# Substitutions in an antibody Fv directed at a Neobacillus SCP2 domain-containing protein

Target sequence, possibly one domain of the full protein: MIMIEILSKFVQALEHQAHVLPLIRKTDLQLHLEVNDQTAVLVFHNGEIFIKPDAVNQLTRFKISGTKDSFKLLLEGKEKLRKLERTGRLEVIAPLRTTLLLESIFYLTRPDDYLEKII

Starting Fv: VH: QVQLVQSGAEVKKPGSSVKVSCKASGYTFANYAISWVRQAPGQGLEYLGYIFPSSGGANYNDKFKGRVTITADKSTSTAYMELSSLRSEDTAVYYCARGADLSVIFDLGVWGQGTMVTVSS VL: DVVMTQSPLSLPVTLGQPASISCRSSQSLLTAFGRNYLYWFQQRPGQSPRRLIYKASNRDSGVPDRFSGSGSGTDFTLKISRVEAEDVGVYYCMQGYTPLLTFGQGTKLEIK

Folding the sequences together gives this model.
């Protein structure tokens, strides 16, 4: 519920972040995000990013699960993915190289800063 | 079948207020922003603002000088727009609209049928 | 505010002939990812607006292929290759680049 709002803001802001584009271009994966019993899928494909709701797909090999507050920190670019993993605030199921790529994407994207500037 | 169904037409006096409802169905209401747009007779479209029902966070077009309030009730899947201190130039059809998908929240892909608000003395 | 300017504001067209509507934005609508956040709407008489084109050039589901959108940055065009009677109405461009959405003045298409 609140995660979809934050995720939507993240995707919107990302479109305006030229410095993240090289990372997005080389990313092709589906990332399963799980907060309690709610899930969403963030799809990176062909230089595009979009959200699939109500993810019932068990085909994804990449998953981040954790608390609402920890996802908020991640998606707002306020804390690094690996620090959240190391401190037990998020669980990450992905190879190290994928985790580092995702960390760079999430940390370089600042959706609140973008939305505040435009409004 | 995403649908937005609005409340009926209203006739109001200057200085009063109006509250238009927008009942959503066919999707998860809390997950999509609801925008409000108005259209004076014979005129173009004018954006009023939006709300995210999940947080209750709303943003407004400053042109309305704090006269507009947008709210949402998740339990009834209904958004509301209230415009206060009505003037004759507020006579318009008021629309609610939703984005077409979760990734683009302001593309206004789905529209309500509109609510005519007439302000006359 | 992003100002959207349409031309012409009135467009009388003979049935079966092409029509072209211009939309200009006071700032670029092109994102860093190469997408133009420009939208076209049709409003038939007495109806709510209906989205025709999203992100400058993509037709919505159920929109006839005689409608096409083009342009980038600040200059955009909606074309109808062969106007039909059902195309009568007002056409609006809208920018979705900022959360404060703004519309063009509208172009009234009429059959002459």
């Amino acid at each position: 519920m609140i995660m979809i709002e934050i995720l939507s803001k993240f995707v919107q802001a990302l479109e305006h972040q030229a410095h993240v584009l090289p990372l997005i271009r080389k990313t092709d994966l589906q990332l399963h995000l799980e907060v309690n019993d709610q899930t969403a899928v963030l799809v990176f494909h062909n230089g595009e990013i979009f959200i699939k709701p109500d993810a019932v797909n068990q085909l994804t090999r990449f998953k981040i699960s954790g608390t609402k507050d920890s996802f908020k920190l991640l998606l707002e670019g306020k804390e690094k993915l690996r620090k959240l993993e190391r401190t037990g605030r998020l669980e990450v199921i992905a190879p190290l190289r994928t985790t580092l790529l995702l960390e760079s994407i999430f940390y370089l994207t600042r959706p609140d800063d973008y939305l505040e500037k435009i409004i | 079948q995403v649908q937005l169904v609005q409340s009926g037409a209203e006739v109001k006096k200057p200085g009063s207020s109006v509250k238009v409802s927008c009942k959503a169905s066919g999707y998860t209401f809390a997950n999509y922003a609801i925008s409000w747009v108005r259209q004076a007779p014979g005129q173009g479209l004018e954006y009023l603002g939006y709300i995210f029902p999940s947080s209750g966070g709303a943003n407004y077009n400053d042109k309305f000088k704090g006269r507009v309030t947008i709210t949402a009730d998740k339990s009834t899947s209904t958004a509301y727009m209230e415009l206060s201190s009505l003037r004759s130039e507020d006579t318009a059809v008021y629309y609610c609209a939703r984005g077409a998908d979760l990734s683009v929240i302001f593309d206004l892909g789905v529209w309500g049928q509109g609510t005519m608000v007439t302000v006359s003395s | 505010d992003v100002v959207m300017t349409q031309s012409p504001l009135s467009l009388p067209v003979t049935l079966g002939q092409p029509a072209s509507i211009s939309c200009r934005s006071s700032q670029s609508l092109l994102t860093a990812f190469g997408r133009n956040y420009l939208y076209w709407f049709q409003q038939r008489p007495g109806q709510s607006p209906r989205r025709l084109i999203y992100k400058a050039s993509n037709r919505d589901s159920g929109v006839p292929d005689r409608f096409s959108g083009s342009g980038s940055g600040t200059d955009f065009t909606l074309k109808i290759s062969r106007v039909e009677a059902e195309d009568v109405g007002v056409y609006y461009c809208m920018q979705g680049y900022t959360p404060l959405l703004t519309f063009g003045q509208g172009t009234k298409l009429e059959i002459k």

The site on this SCP2 domain-containing protein centres on an N-terminal helical stretch that presents I4, E5, S8, K9, Q12, E15 and H16. Around it lie helical L21 and I24, a strand bearing E48, F50 and I51, and the C-terminal I118 and I119. In the starting Fv, VH covers the early part of the helix and the strand, while VL covers the region around target E15 and the C-terminus.

Binder residues are marked VH or VL and numbered sequentially along each chain, not by an antibody scheme. All structures and binding changes here are computational predictions, unconfirmed by measurement. Each design is compared with the current lead, initially the starting Fv.

## 1. VH F52D

From what the model says, VH F52D likely diminishes binding greatly. In the lead, this CDR-H2 phenylalanine rests against target E5 and K9. The variant has no reliable pose, so its contacts are unknown. Aspartate removes the ring and would put a negative charge near target E5, and either could plausibly hurt. The lead is unchanged.

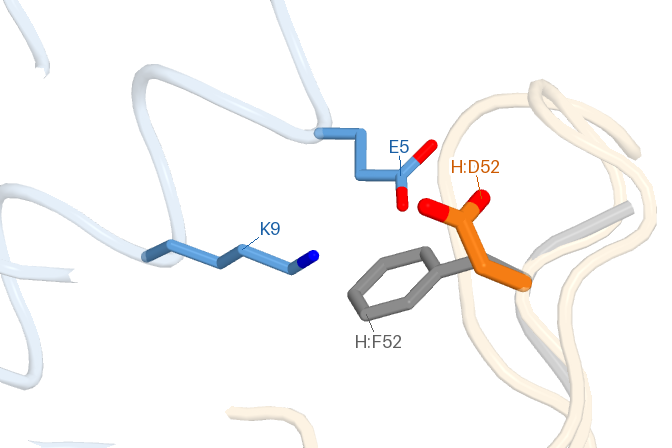
VH F52D laid onto the earlier design's pose, with the old side chain gray, the new one orange, and target E5 and K9 blue. These views use one predicted model apiece and draw its polar contacts as dashes; the text goes by what most predictions agree on, which may be fewer bonds.

## 2. VL R35S

In silico, VL R35S should leave affinity for the target about the same. The CDR-L1 arginine lies against target E15, forms a salt bridge with it, and hydrogen-bonds to the backbone of target G47. Serine offers only a hydrogen bond to E15, and VL T31 loses its own bond to that glutamate. The positive charge therefore seems dispensable. The substitution is not kept.

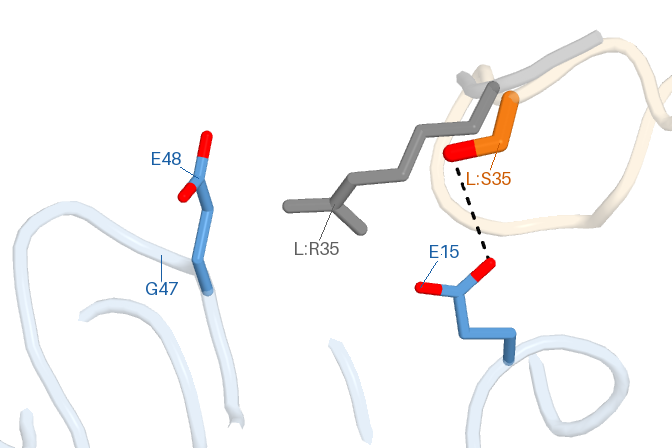
VL R35S with target E15, G47 and E48.

## 3. VL R35K

If the binder takes on VL R35K, its predicted engagement with the target is roughly preserved. Lysine gives up the bond to target G47 but forms salt bridges with both E15 and E48. Meanwhile, target E15 loses its hydrogen bond from VL T31 and its packing with VL Y37. The gains and losses may cancel, and the lead retains arginine.

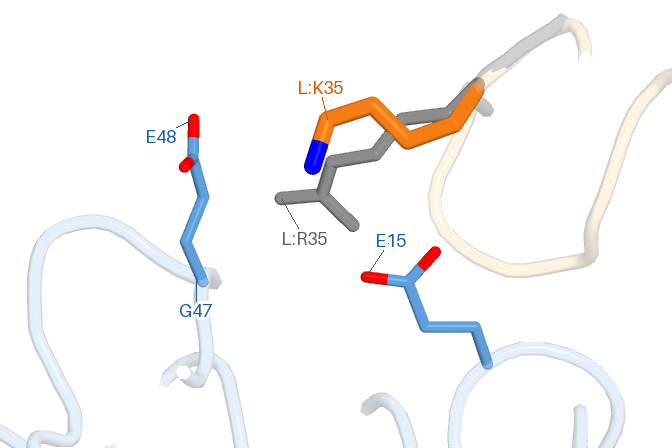
VL R35K with target E15, G47 and E48.

## 4. VL R35H

If you make VL R35H in this binder, predicted binding goes up. Histidine hydrogen-bonds to both target E15 and E48 and, like arginine, packs against E15. Unlike serine and lysine, it costs its neighbours no contacts. A reasonable inference is that a compact polar ring reaches both glutamates without disturbing the loop, and that this fit matters more than charge. The design becomes the current lead.

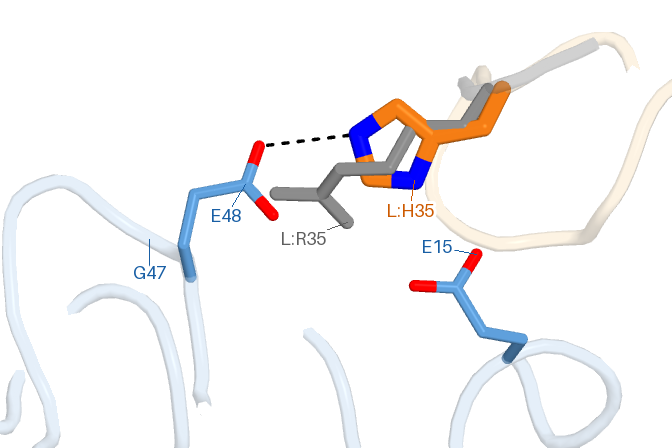
VL R35H with target E15, G47 and E48.

## 5. VH A30T + VH N31D + VH G99I

The predicted binding change for VH A30T + VH N31D + VH G99I is an increase. Both before and after, VH position 30 in CDR-H1 only grazes target M1, and VH position 31 sits against target I4. In CDR-H3, neither glycine nor isoleucine at VH position 99 makes a lasting target contact. The contacts do not explain the gain, and no single substitution can take the credit. All three pass into the current lead.

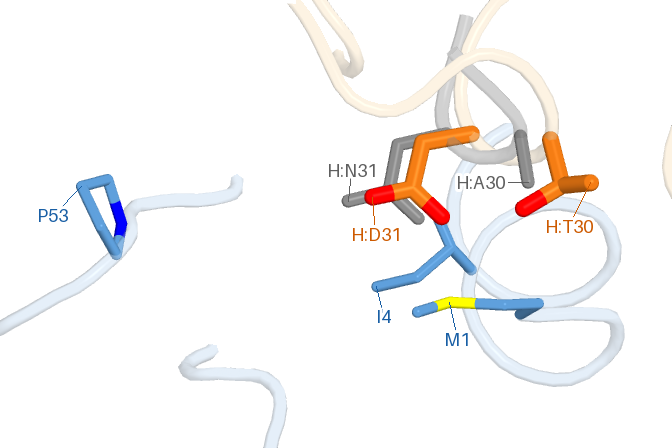
VH N31D and VH A30T with target M1, I4 and P53.

## 6. VH S103I

From what the model says, VH S103I likely weakens binding severely. This CDR-H3 serine meets the target's strand, packing against F50 and hydrogen-bonding to the backbone of I51. The variant cannot be placed with confidence. Isoleucine has no hydroxyl, and its branched bulk may prevent such a close approach to the strand. Serine stays.

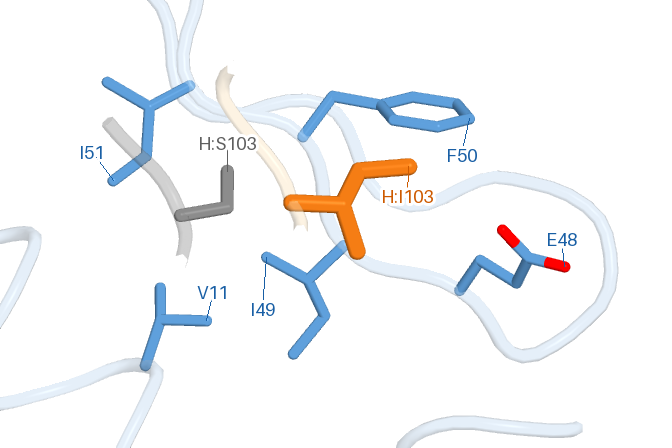
VH S103I with target V11, E48, I49, F50 and I51.

## 7. VL T31L

In silico, VL T31L should lower affinity sharply. The CDR-L1 threonine touches target E15 and hydrogen-bonds to it, whereas the leucine variant yields no dependable pose. Designs 2 and 3 lose the same hydrogen bond at little apparent cost, so the likelier problem is a larger, nonpolar side chain beside the glutamate. The lead keeps threonine.

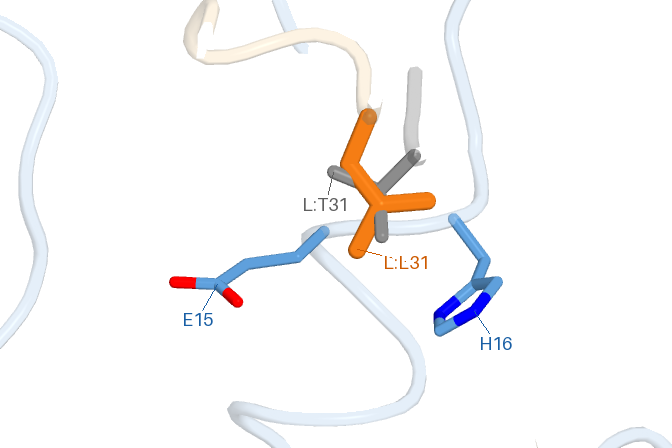
VL T31L with target E15 and H16.

## 8. VL F33H

If the binder takes on VL F33H, its engagement with the target is expected to stay about level. The CDR-L1 phenylalanine lies against target L14, E15, L21 and I24, with a backbone hydrogen bond to E15. Histidine keeps the first three packing contacts and bonds to the backbone of L14 instead. This new bond may offset what is lost, and either ring seems acceptable. Phenylalanine remains in the lead.

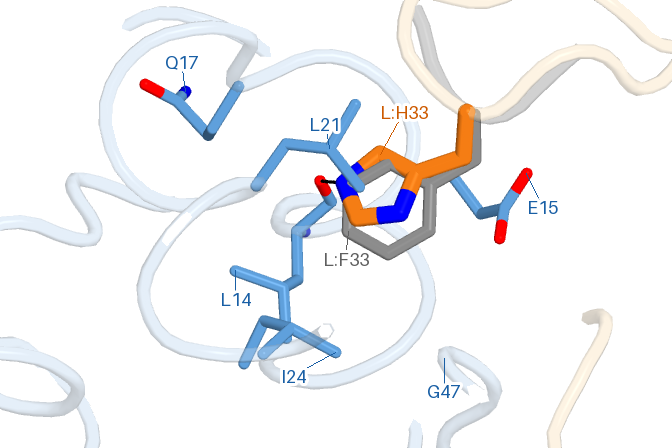
VL F33H with target L14, E15, L21 and I24.

## 9. VH T28W + VL Y37H + VL P99M

If you make VH T28W + VL Y37H + VL P99M, modelled binding falls steeply. In CDR-H1, VH T28 packs against target M1, while tryptophan merely brushes D54. In CDR-L1, VL Y37H trades packing against target E15 for a hydrogen bond. In CDR-L3, VL P99M keeps target I119 but exchanges I118 for L115.

Unchanged residues also shift. VH D31 loses target I4, VH F52 loses K9, and VH S54 loses its hydrogen bond to E5, although CDR-H2 gains contacts with target M1 and I2. This suggests that VH sits less well on the helix, but the responsible substitution is not isolated. None is kept.

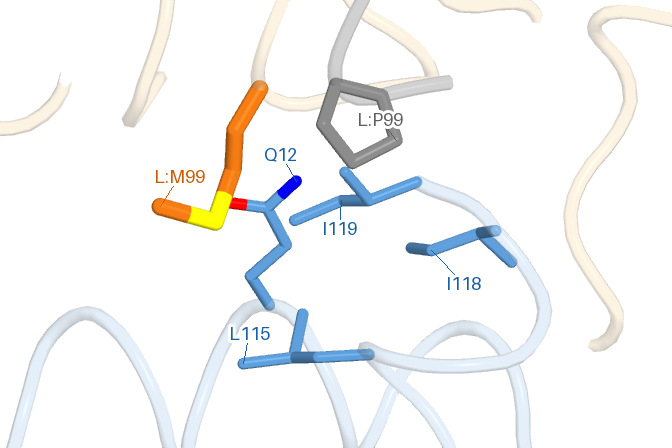
VL P99M with target Q12, L115, I118 and I119.

## 10. VH D31K + VH S55R + VH L102W

For VH D31K + VH S55R + VH L102W, the computed change in binding is a large decrease. In the lead, VH D31 touches target I4, and VH S55 in CDR-H2 hydrogen-bonds to target E5. VH L102 in CDR-H3 sits against target I4 and I51. No trustworthy pose emerges for the variant. All three replacements are larger, so crowding is plausible, though their effects cannot be separated. The lead stands.

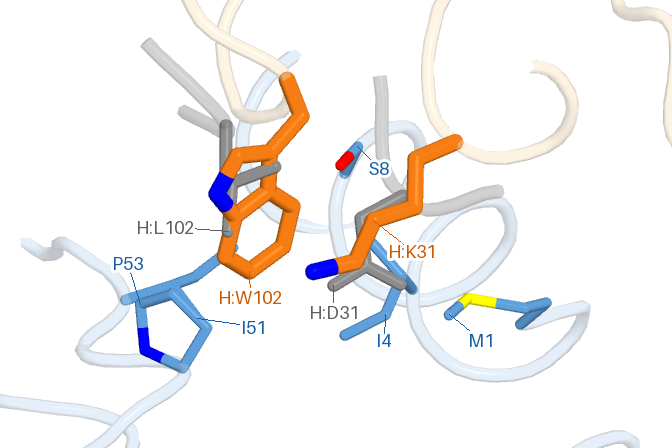
VH L102W and VH D31K with target M1, I4, S8, I51 and P53.

## 11. VH F52S + VH S54I + VL T98I

From what the model says, VH F52S + VH S54I + VL T98I likely reduces binding by a wide margin. The design removes the ring on target E5 and K9, removes a hydroxyl bonded to E5, and enlarges the CDR-L3 residue touching target I118. Its own pose is too uncertain to read. The result agrees with design 1 in suggesting a need for the VH F52 ring, although the other substitutions may contribute. All three are discarded.

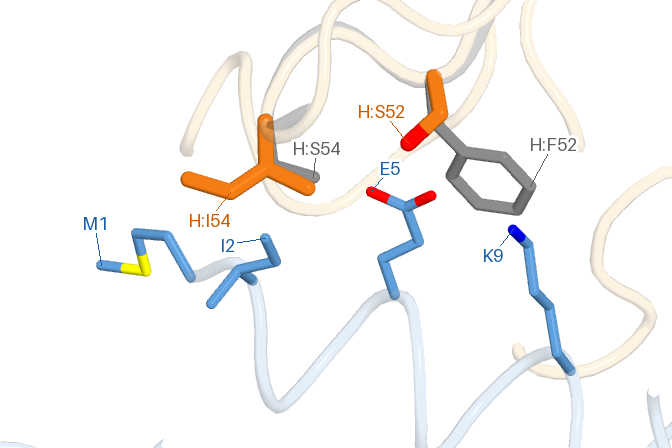
VH F52S and VH S54I laid onto the earlier design's pose, with target M1, I2, E5 and K9.

## 12. VH L102P

In silico, VH L102P should raise affinity for the target. Like leucine, proline packs against target I4 and I51 and hydrogen-bonds through its backbone to S8. Elsewhere, VH F52 gains contact with target S8. Because proline restricts backbone rotation, it may hold CDR-H3 in a shape that suits the site while preserving the nonpolar contact. This design becomes the current lead.

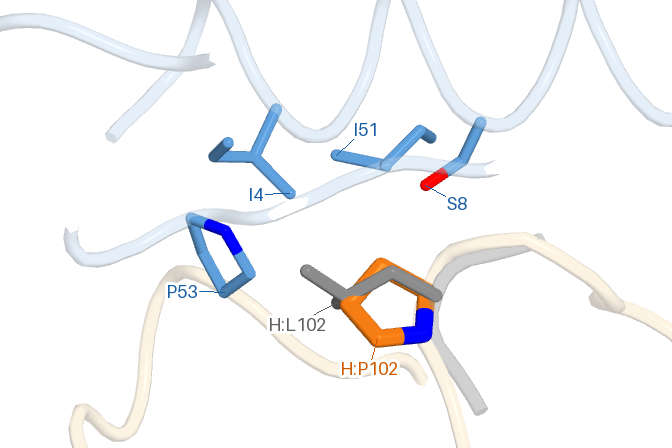
VH L102P with target I4, S8, I51 and P53.

## 13. VL T31L

If the new lead takes on VL T31L, its predicted engagement with the target is heavily impaired, as in design 7. This time the contacts can be read. Leucine lies against target E15 and H16 but lacks threonine's hydrogen bond. VL H35 loses both its bond and its packing with target E15, and VL A32 loses contact with H16. New hydrogen bonds from VL Y37 to target E15 and from the VL Y97 backbone to target H16 apparently do not compensate. Leucine thus seems to disturb the wider CDR-L1 network, and it is not kept.

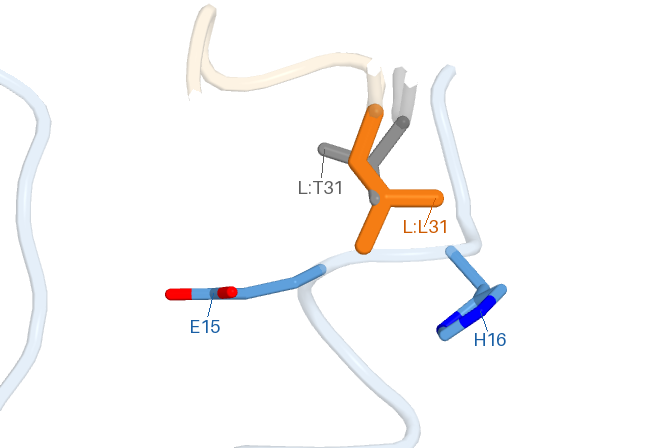
VL T31L with target E15 and H16.

## 14. VH P102Q + VH F106E + VL Y97A

If you make VH P102Q + VH F106E + VL Y97A, expected binding drops far below that of the lead. The design replaces the proline on target I4 and I51 with a flexible polar residue. It also removes two aromatic contacts, VH F106 in CDR-H3 with target Q12 and VL Y97 in CDR-L3 with target H16. Lost packing is a plausible cause, but there is no reliable pose and the effects are not separated. The lead is retained.

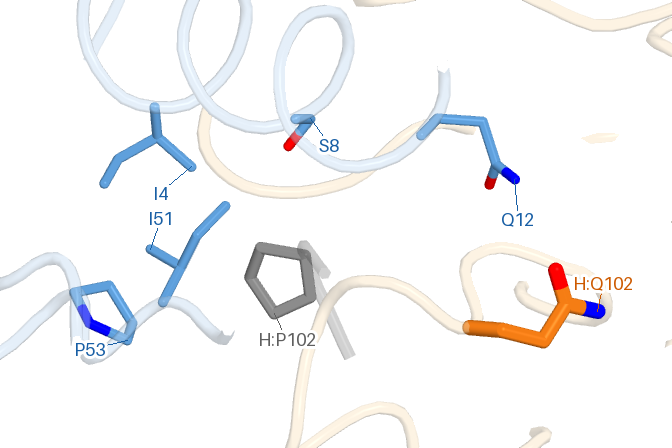
VH P102Q laid onto the earlier design's pose, with target I4, S8, Q12, I51 and P53.

## The resulting Fv

The best design overall is design 12, which carries VH A30T + VH N31D + VH G99I + VH L102P + VL R35H. It is predicted to bind far better than the starting Fv, and its interface is modelled with confidence. In this model VH T30 and VH D31 both hydrogen-bond to the backbone of target M1, although VH D31 also lies near the like charge of target D54.

Final sequence: VH: QVQLVQSGAEVKKPGSSVKVSCKASGYTFTDYAISWVRQAPGQGLEYLGYIFPSSGGANYNDKFKGRVTITADKSTSTAYMELSSLRSEDTAVYYCARIADPSVIFDLGVWGQGTMVTVSS VL: DVVMTQSPLSLPVTLGQPASISCRSSQSLLTAFGHNYLYWFQQRPGQSPRRLIYKASNRDSGVPDRFSGSGSGTDFTLKISRVEAEDVGVYYCMQGYTPLLTFGQGTKLEIK

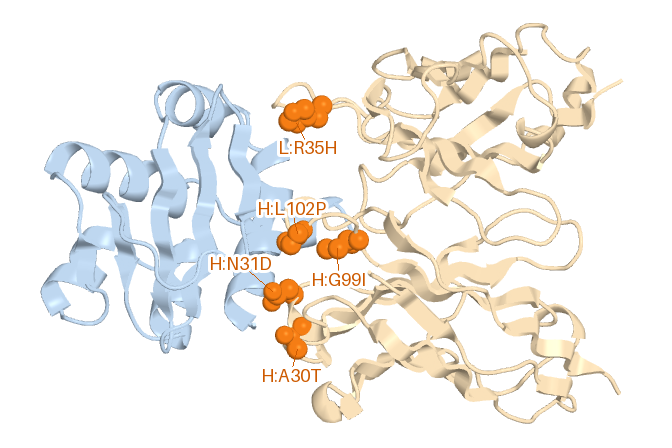
The whole final complex, with the target pale blue, the binder pale orange, and side chains that differ from the start as orange spheres.

## What this target wants from a binder

Around target E15 and E48, the predictions favor a closely fitted polar network, with threonine at VL position 31 and histidine at VL position 35. Salt bridges from the latter position bring no evident advantage. Nearby, VL position 33 accepts either phenylalanine or histidine against target L14 and L21.

Along the early helix and the strand, they favor an aromatic VH F52, small hydroxyl residues at VH positions 54 and 55 facing target E5, proline at VH position 102 against target I4 and I51, and serine at VH position 103. VH F106, VL Y97, VL T98 and VL P99 extend the packing to target Q12, H16 and the C-terminus. The evidence for these four, for the CDR-H2 serines and for the favored trio of VH T30, D31 and I99 comes only from combined substitutions.

The clearest changes to avoid, according to the predictions, are replacing the VH F52 ring with an acid beside target E5 and putting larger aliphatic side chains in place of the small polar VL T31 or VH S103.